Side-chain swaps in a minibinder against a polymer-forming cytoskeletal protein

The target is a polymer-forming cytoskeletal protein from Chloroflexota.

Target sequence: MFTSRKPDPWQRAATAQTVLAAQSSFNGTLRVEGSVRIEGACAGAVHATATIFVGSQAQVTATLQAQQVLIAGTVRANVQAQVVGLLSGAQVFGNITTREFSSEEDSSFQGELLLLE

Starting binder: SSESESDYVRVVTIDFFDKDGIPLPPAIVKIRRKLLKNPKRLKRALKIQIKIARNNKAGYIFRLSDEISPEVFEKNRKKEPDIFYVKDSQVNQ

The two are predicted to dock like this:
């Protein structure tokens, strides 16, 4: 029998996020309702309706689009989100289009930042 | 609201250099052209670029767009005396 009591397996899966593991490689278009955690190599395009998290060991050449993109690893591609945050260790080479941009010490960015209103 | 990308204008270019003085890819901050007259938005863009420059592990100089008023430049020099600005048109001719 289906129940939406707690813990709902679907809600746990949504909060656990779709994960591309550290030793894996992906090339293609990924569309996720919810959030994505990228820990490995990823090329192509990633679209999420919530958050894309790029882990510290991740090597991303995929374009990224979400409501929020948090980067701790390496991104060589364009990023479009309402909020983009570069965490310590992040390295971004590409164009960022965002309303809110923040960066921690020891992050780096090279490319064009287009600040939306 | 949503405007074409042609409505964006460069505020500052950050030219980076490695430890040997060799140029690295730059960082560029752009805002909507209509925001050039909005002091809050322009100040926000300048604060973001300063943080980008300081966070990178590289030497840097700031090239200020010719479209930025000298008043904004003067305020930043007084607040951040270690930051050296040049006018965009004076450097890359």
């Amino acid at each position: 029998m289906f129940t939406s009591r707690k813990p709902d397996p679907w809600q746990r899966a949504a909060t656990a996020q779709t994960v591309l593991a550290a030793q894996s490689s992906f090339n293609g278009t990924l569309r996720v309702e919810g959030s994505v955690r990228i820990e490995g190599a990823c090329a192509g395009a990633v679209h999420a309706t919530a958050t894309i998290f790029v882990g510290s060991q991740a090597q991303v050449t995929a374009t990224l689009q979400a409501q929020q993109v948090l980067i701790a690893g390496t991104v060589r591609a364009n990023v479009q989100a309402q909020v983009v945050g570069l965490l310590s260790g992040a390295q971004v080479f590409g164009n960022i289009t965002t309303r809110e941009f923040s960066s921690e010490e020891d992050s780096s960015f090279q490319g064009e930042l287009l600040l939306l209103e | 609201s949503s405007e074409s990308e042609s409505d964006y204008v460069r505020v500052v270019t950050i030219d980076f250099f490695d430890k040997d003085g060799i140029p690295l890819p730059p960082a560029i901050v752009k805002i909507r052209r209509k925001l050039l007259k909005n002091p809050k938005r322009l100040k926000r863009a300048l604060k973001i670029q300063i943080k980008i420059a300081r966070n990178n592990k590289a030497g840097y100089i700031f090239r200020l767009s010719d479209e930025i008023s000298p008043e904004v430049f003067e305020k930043n020099r007084k607040k951040e005396p270690d930051i050296f600005y040049v006018k965009d048109s004076q450097v890359n001719q």

All structures and binding outcomes described here are model predictions, and none is an experimental measurement.

The first round applies K30G+A45L to the starting binder, the initial template, and is computed to be strongly unfavorable. Binder K30, on the second strand, makes backbone hydrogen bonds with target L113 and L115, a salt bridge with E112 and contact with L114. Binder A45, on the third helix, grazes target L115. The variant cannot be placed reliably. Glycine may loosen the strand, or leucine may crowd the interface.

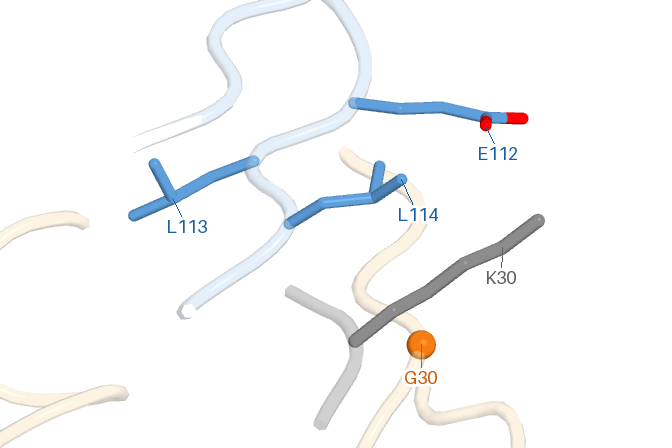
K30G is laid onto the template's pose by target E112, L113 and L114, with the old side chain gray, the new orange and the target blue. Only one of the repeated predictions is pictured each time, with dashes for its possible hydrogen bonds; the text follows the consensus of the predictions, so the two can differ.

With F16L+K51L, the design is less likely to bind, by the model. On the binder's first strand, F16 rests against target Q110, which leucine scarcely reaches. On the third helix, leucine cannot replace the hydrogen bond from K51 to the backbone of target S103. Binder P25 and V29 also lose contacts, and either swap could be responsible.

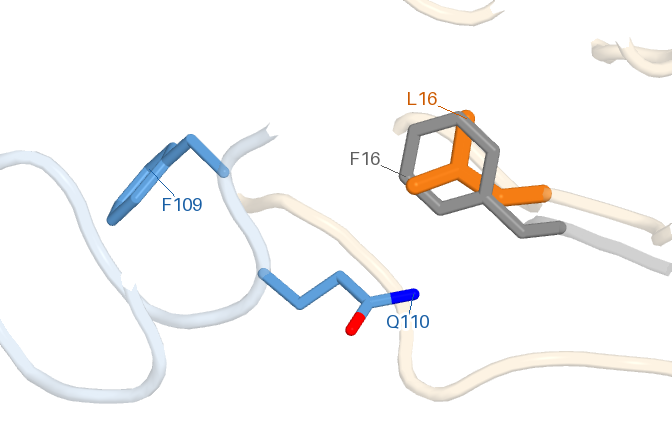
F16L is shown with target F109 and Q110.

I28V+P70E is computed to be highly unfavorable. Binder I28, on the second strand, pairs its backbone with target G111 and L113 and leans on E112, while P70, on the fourth helix, has no lasting target contact. No dependable complex emerges, and the original contacts do not reveal why.

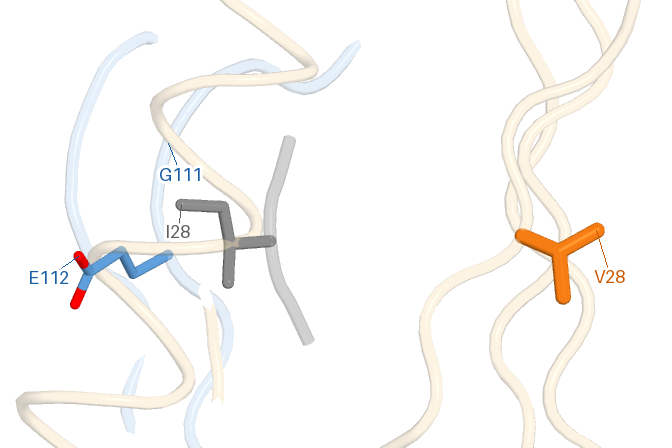
I28V is overlaid on the template's pose near target G111 and E112.

A27S+F84E is computed to be favorable and becomes the template. Second-strand residue 27 lies against target F109 as either alanine or serine, and loop residue 84 has no steady target partner in either form. Both swaps add polarity, but the contacts leave the gain unexplained.

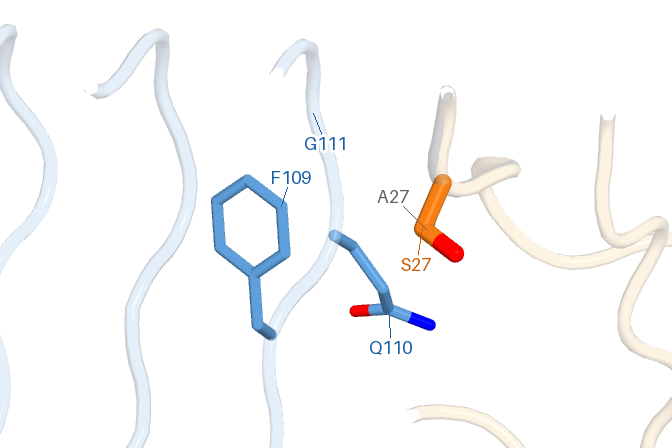
A27S appears beside target F109, Q110 and G111.

I28F+A45E makes the design far less likely to bind, by the model. Binder F28 keeps the backbone pairing and the contact with target E112. Glutamate at 45 presses on target L115, which alanine only brushed, and binder V29 loses touch with that leucine. A larger, charged group against a hydrophobic side chain is a plausible cause, though the swaps are not separated.

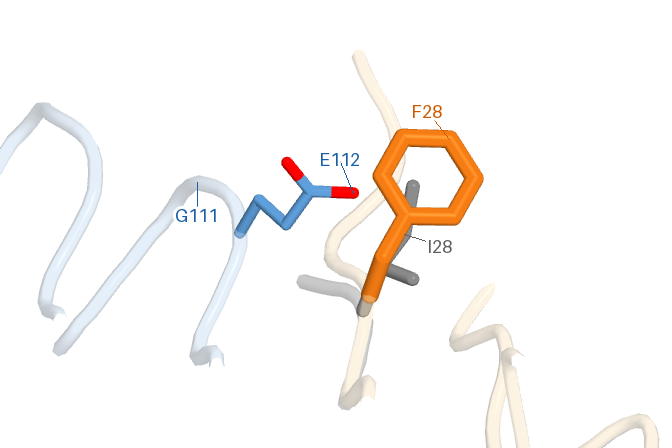
I28F is drawn with target G111 and E112.

The round with I31V+N56D is computed to be strongly unfavorable. In the template, second-strand I31 meets target L115, while third-helix N56 touches target S108 and hydrogen-bonds to the F109 backbone. The variant has no trustworthy placement. Valine shortens a hydrophobic contact and aspartate puts a charge near the target backbone, so either could contribute.

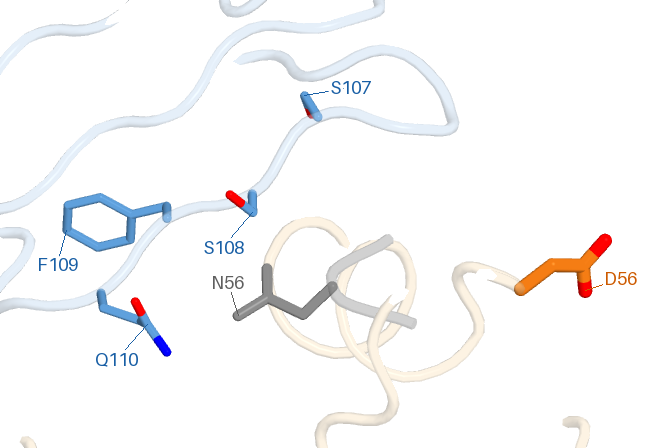
N56D is superimposed on the template's pose beside target S107, S108, F109 and Q110.

I28V+G59Q is more likely to bind, by the model, and both swaps are carried forward. Binder V28 keeps the backbone bonds to target G111 and L113 but no longer rests on E112, and binder R41 loses a hydrogen bond to the target L116 backbone. Residue 59, on the third strand, has no stable target contact before or after. These changes do not explain the gain, but valine's acceptance here casts suspicion on P70E in the earlier pairing.

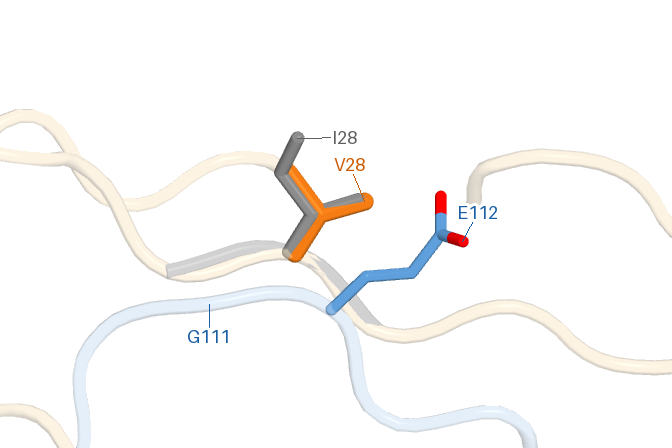
I28V is shown next to target G111 and E112.

Q49A+I50K is computed to be favorable and gives the new template. Neither third-helix position engages the target steadily, before or after. Elsewhere, binder S27 gains a hydrogen bond to the target F109 backbone, and V28 settles against target E112. Binder P25 and P26 lose their hydrogen bonds to target Q110 and G111, and binder R44 loses a salt bridge to target E100. The benefit may be indirect, perhaps through how the helix sits against the binder's strands.

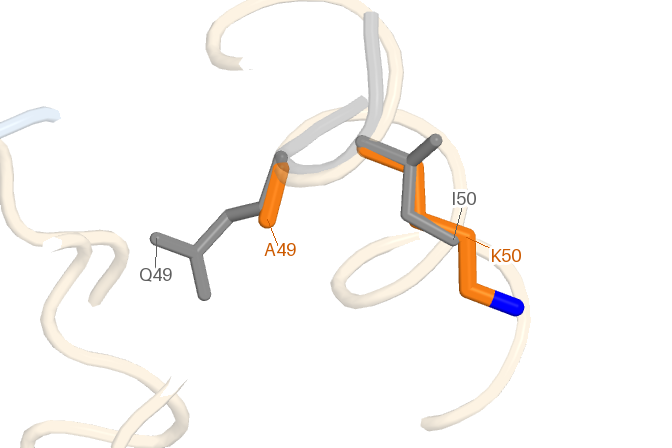
Q49A+I50K is shown, with no target residue near enough to draw.

After R10K+I48W, the design is much less likely to bind, by the model. First-strand residue 10 stays out of steady contact. Binder I48, on the third helix, fits against target F101 and L115, and tryptophan extends to T98, R99, E100 and L113 as well. Binder R44 trades its hydrogen bond to the target R99 backbone for contacts with E100 and L115, while binder V29 loses L115. The bulky ring probably disturbs a close fit despite touching more of the target.

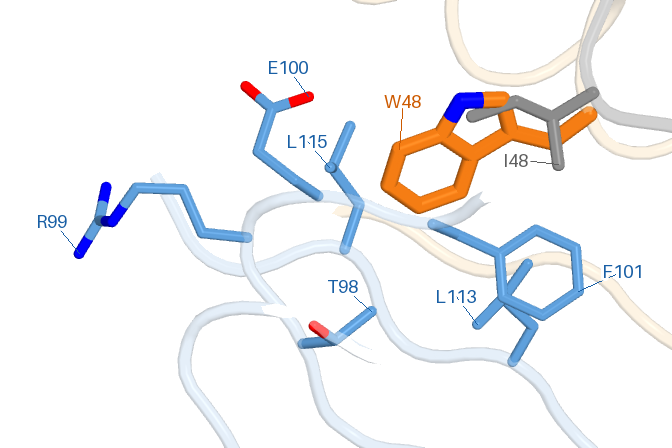
I48W is drawn among target T98, R99, E100, F101, L113 and L115.

V28Y+R41Y is computed to be about neutral, so the template stays. Binder Y28 retains the backbone pairing and the contact with target E112, and third-helix residue 41 still meets target E117. Other contacts shift without net benefit. Since position 28 accepts an aromatic ring here, A45E looks the likelier liability in I28F+A45E.

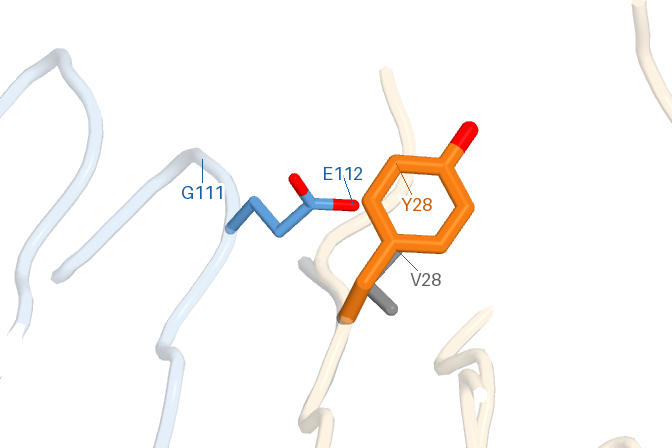
V28Y appears with target G111 and E112.

R41H+N56M leaves the design about as likely to bind, by the model, and is not kept. Binder H41 lets go of target E117. Methionine at 56 gives up the hydrogen bond to target F109 but lies along S108 and Q110, while binder P25 and P26 recover their backbone bonds. These gains may offset the losses, and the missing F109 bond alone seems insufficient to explain I31V+N56D.

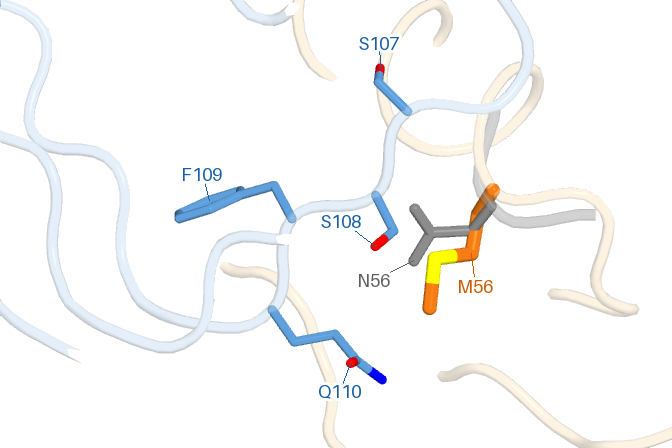
N56M is shown alongside target S107, S108, F109 and Q110.

P25R+I48G is computed to be very unfavorable. Arginine at loop position 25 makes fuller contact with target Q110 than proline does. Glycine at 48, however, loses target L115 and hardly reaches F101. Binder V29 also leaves L115, and binder R44 and N56 lose their hydrogen bonds to the target backbone. Removing isoleucine probably leaves a hydrophobic gap and may weaken the helix.

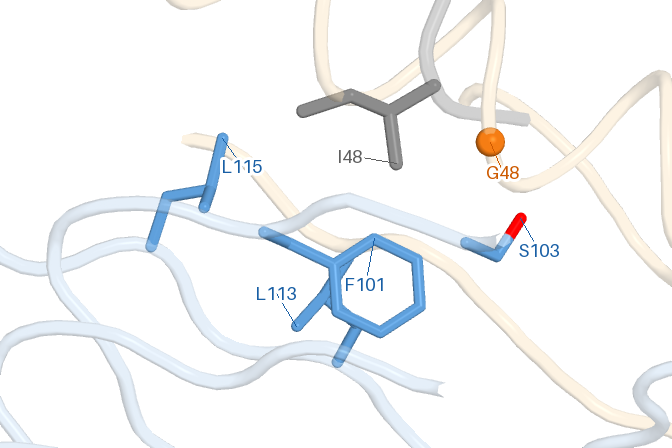
I48G is drawn with target F101, S103, L113 and L115.

With K30Y+L35M, binding is about equally likely, by the model, and the template stands. Binder Y30 loses the salt bridge to target E112 but lies against E112 and L114 with its backbone pairing intact, while binder V28 slips off E112. Second-helix residue 35 touches target E117 either way. The charge at 30 thus appears replaceable when pairing and packing survive.

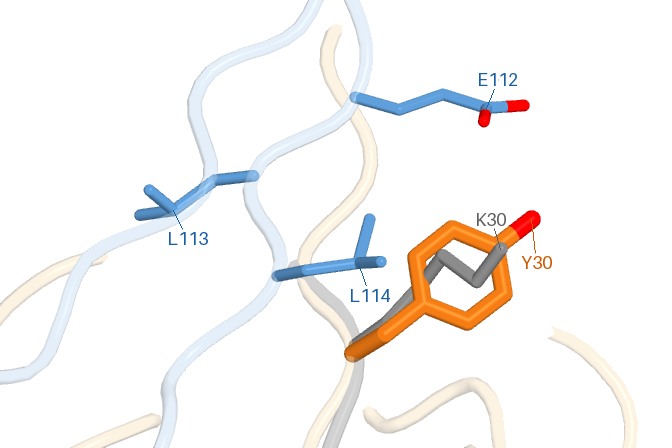
K30Y appears beside target E112, L113 and L114.

L35M+I52L is computed to be roughly neutral and is set aside. Binder M35 again meets target E117, and leucine at third-helix position 52 covers target F101 and F109 as isoleucine does. Binder N56 loses its contacts with target S108 and F109, while P26 regains its bond to target G111. The two aromatic rings seem to accept either aliphatic shape.

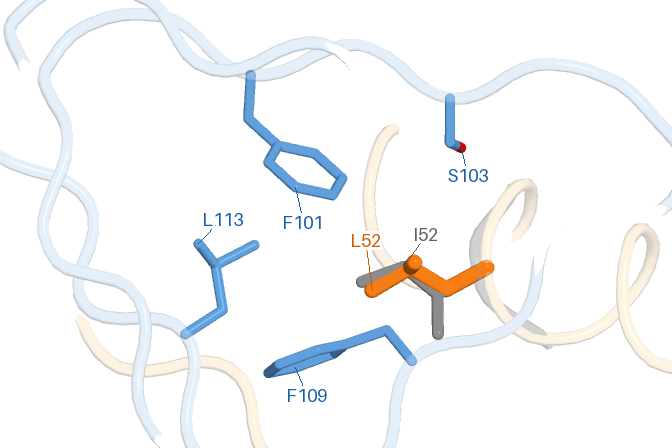
I52L is shown with target F101, S103, F109 and L113.

By the model, R41K+K51H is about as likely to bind as the template, which is retained. Binder K41 loses steady contact with target E117, and H51 only skims target S103, without lysine's hydrogen bond. Neither interaction seems essential, which points tentatively to F16L as the cost in F16L+K51L.

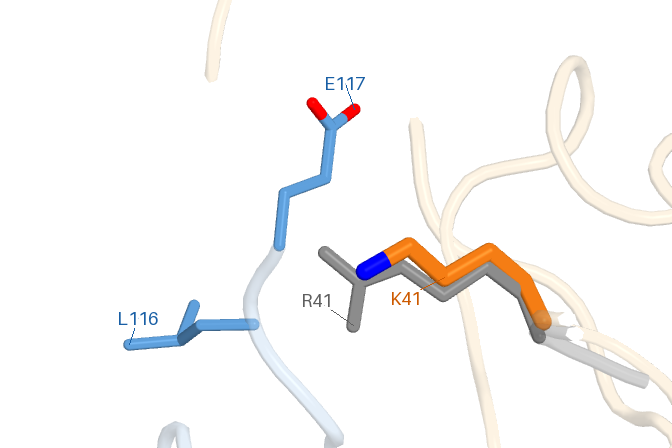
R41K is drawn near target L116 and E117.

R44D+I52R is computed to be severely unfavorable. On the template's third helix, R44 donates a hydrogen bond to the target R99 backbone, and I52 sits against target F101 and F109. The model finds no reliable arrangement for the variant. Aspartate cannot donate that bond, and arginine would bring charge into a hydrophobic patch, so either or both may be at fault.

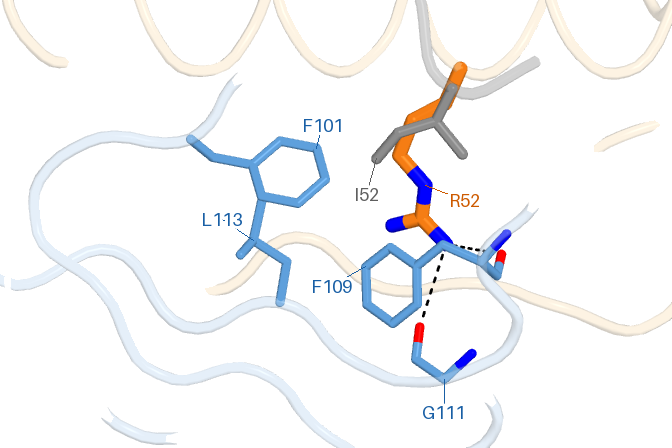
I52R is placed on the template's pose among target F101, F109, G111 and L113.

Y8F+I52V is computed to make little difference and is not adopted. First-strand residue 8 still contacts target L114 without its hydroxyl, and the smaller V52 still reaches target F101 and F109. Binder P26 regains its backbone bond to target G111. Preserving the nonpolar contacts appears sufficient at both positions.

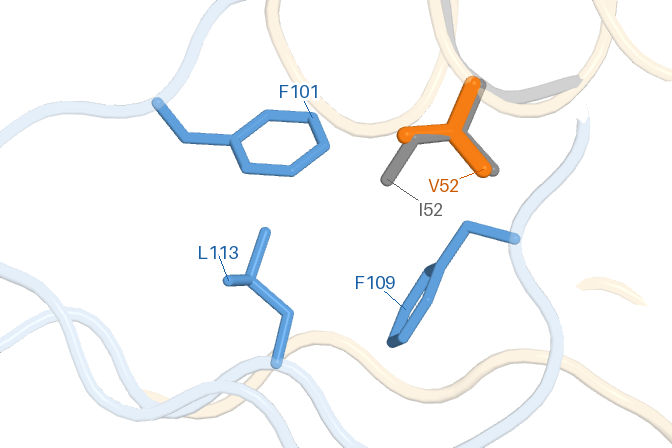
I52V appears with target F101, F109 and L113.

The best design overall combines A27S+F84E, I28V+G59Q and Q49A+I50K. By the model, it is far more likely to bind than the starting binder, and its interface is predicted with confidence.

Final binder: SSESESDYVRVVTIDFFDKDGIPLPPSVVKIRRKLLKNPKRLKRALKIAKKIARNNKAQYIFRLSDEISPEVFEKNRKKEPDIEYVKDSQVNQ

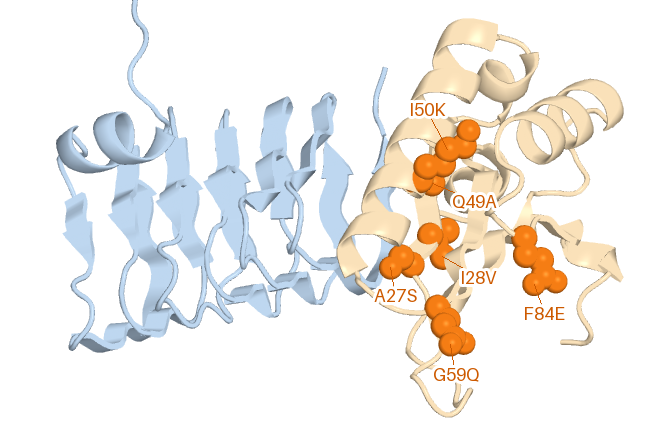
The whole final complex shows the target in pale blue and the binder in pale orange, with side chains that differ from the start as orange spheres.

The predictions favor a binder whose strand pairs with target G111, L113 and L115 through the backbones of positions 28 and 30. Side chains there have some latitude, with isoleucine, valine or tyrosine accepted at 28, and lysine or tyrosine at 30. Hydrophobic packing accompanies the pairing: binder V29 and I31 meet target L115, and an aromatic residue at binder position 8 meets target L114. From the helix, isoleucine at 48 and isoleucine, leucine or valine at 52 cover the patch formed by target F101, F109 and L115.

Around this core, binder S27, R44, N55 and N56 hydrogen-bond to the target backbone, and binder K34 and K57 form salt bridges with target E117 and D106. Binder positions 41 and 51 appear more forgiving. Because the swaps come in pairs, individual liabilities remain inferences, but the predictions favor keeping binder F16 and P70, and avoiding glycine at 30 or 48, tryptophan at 48, larger residues at 45, and charge at 45, 52 or 56.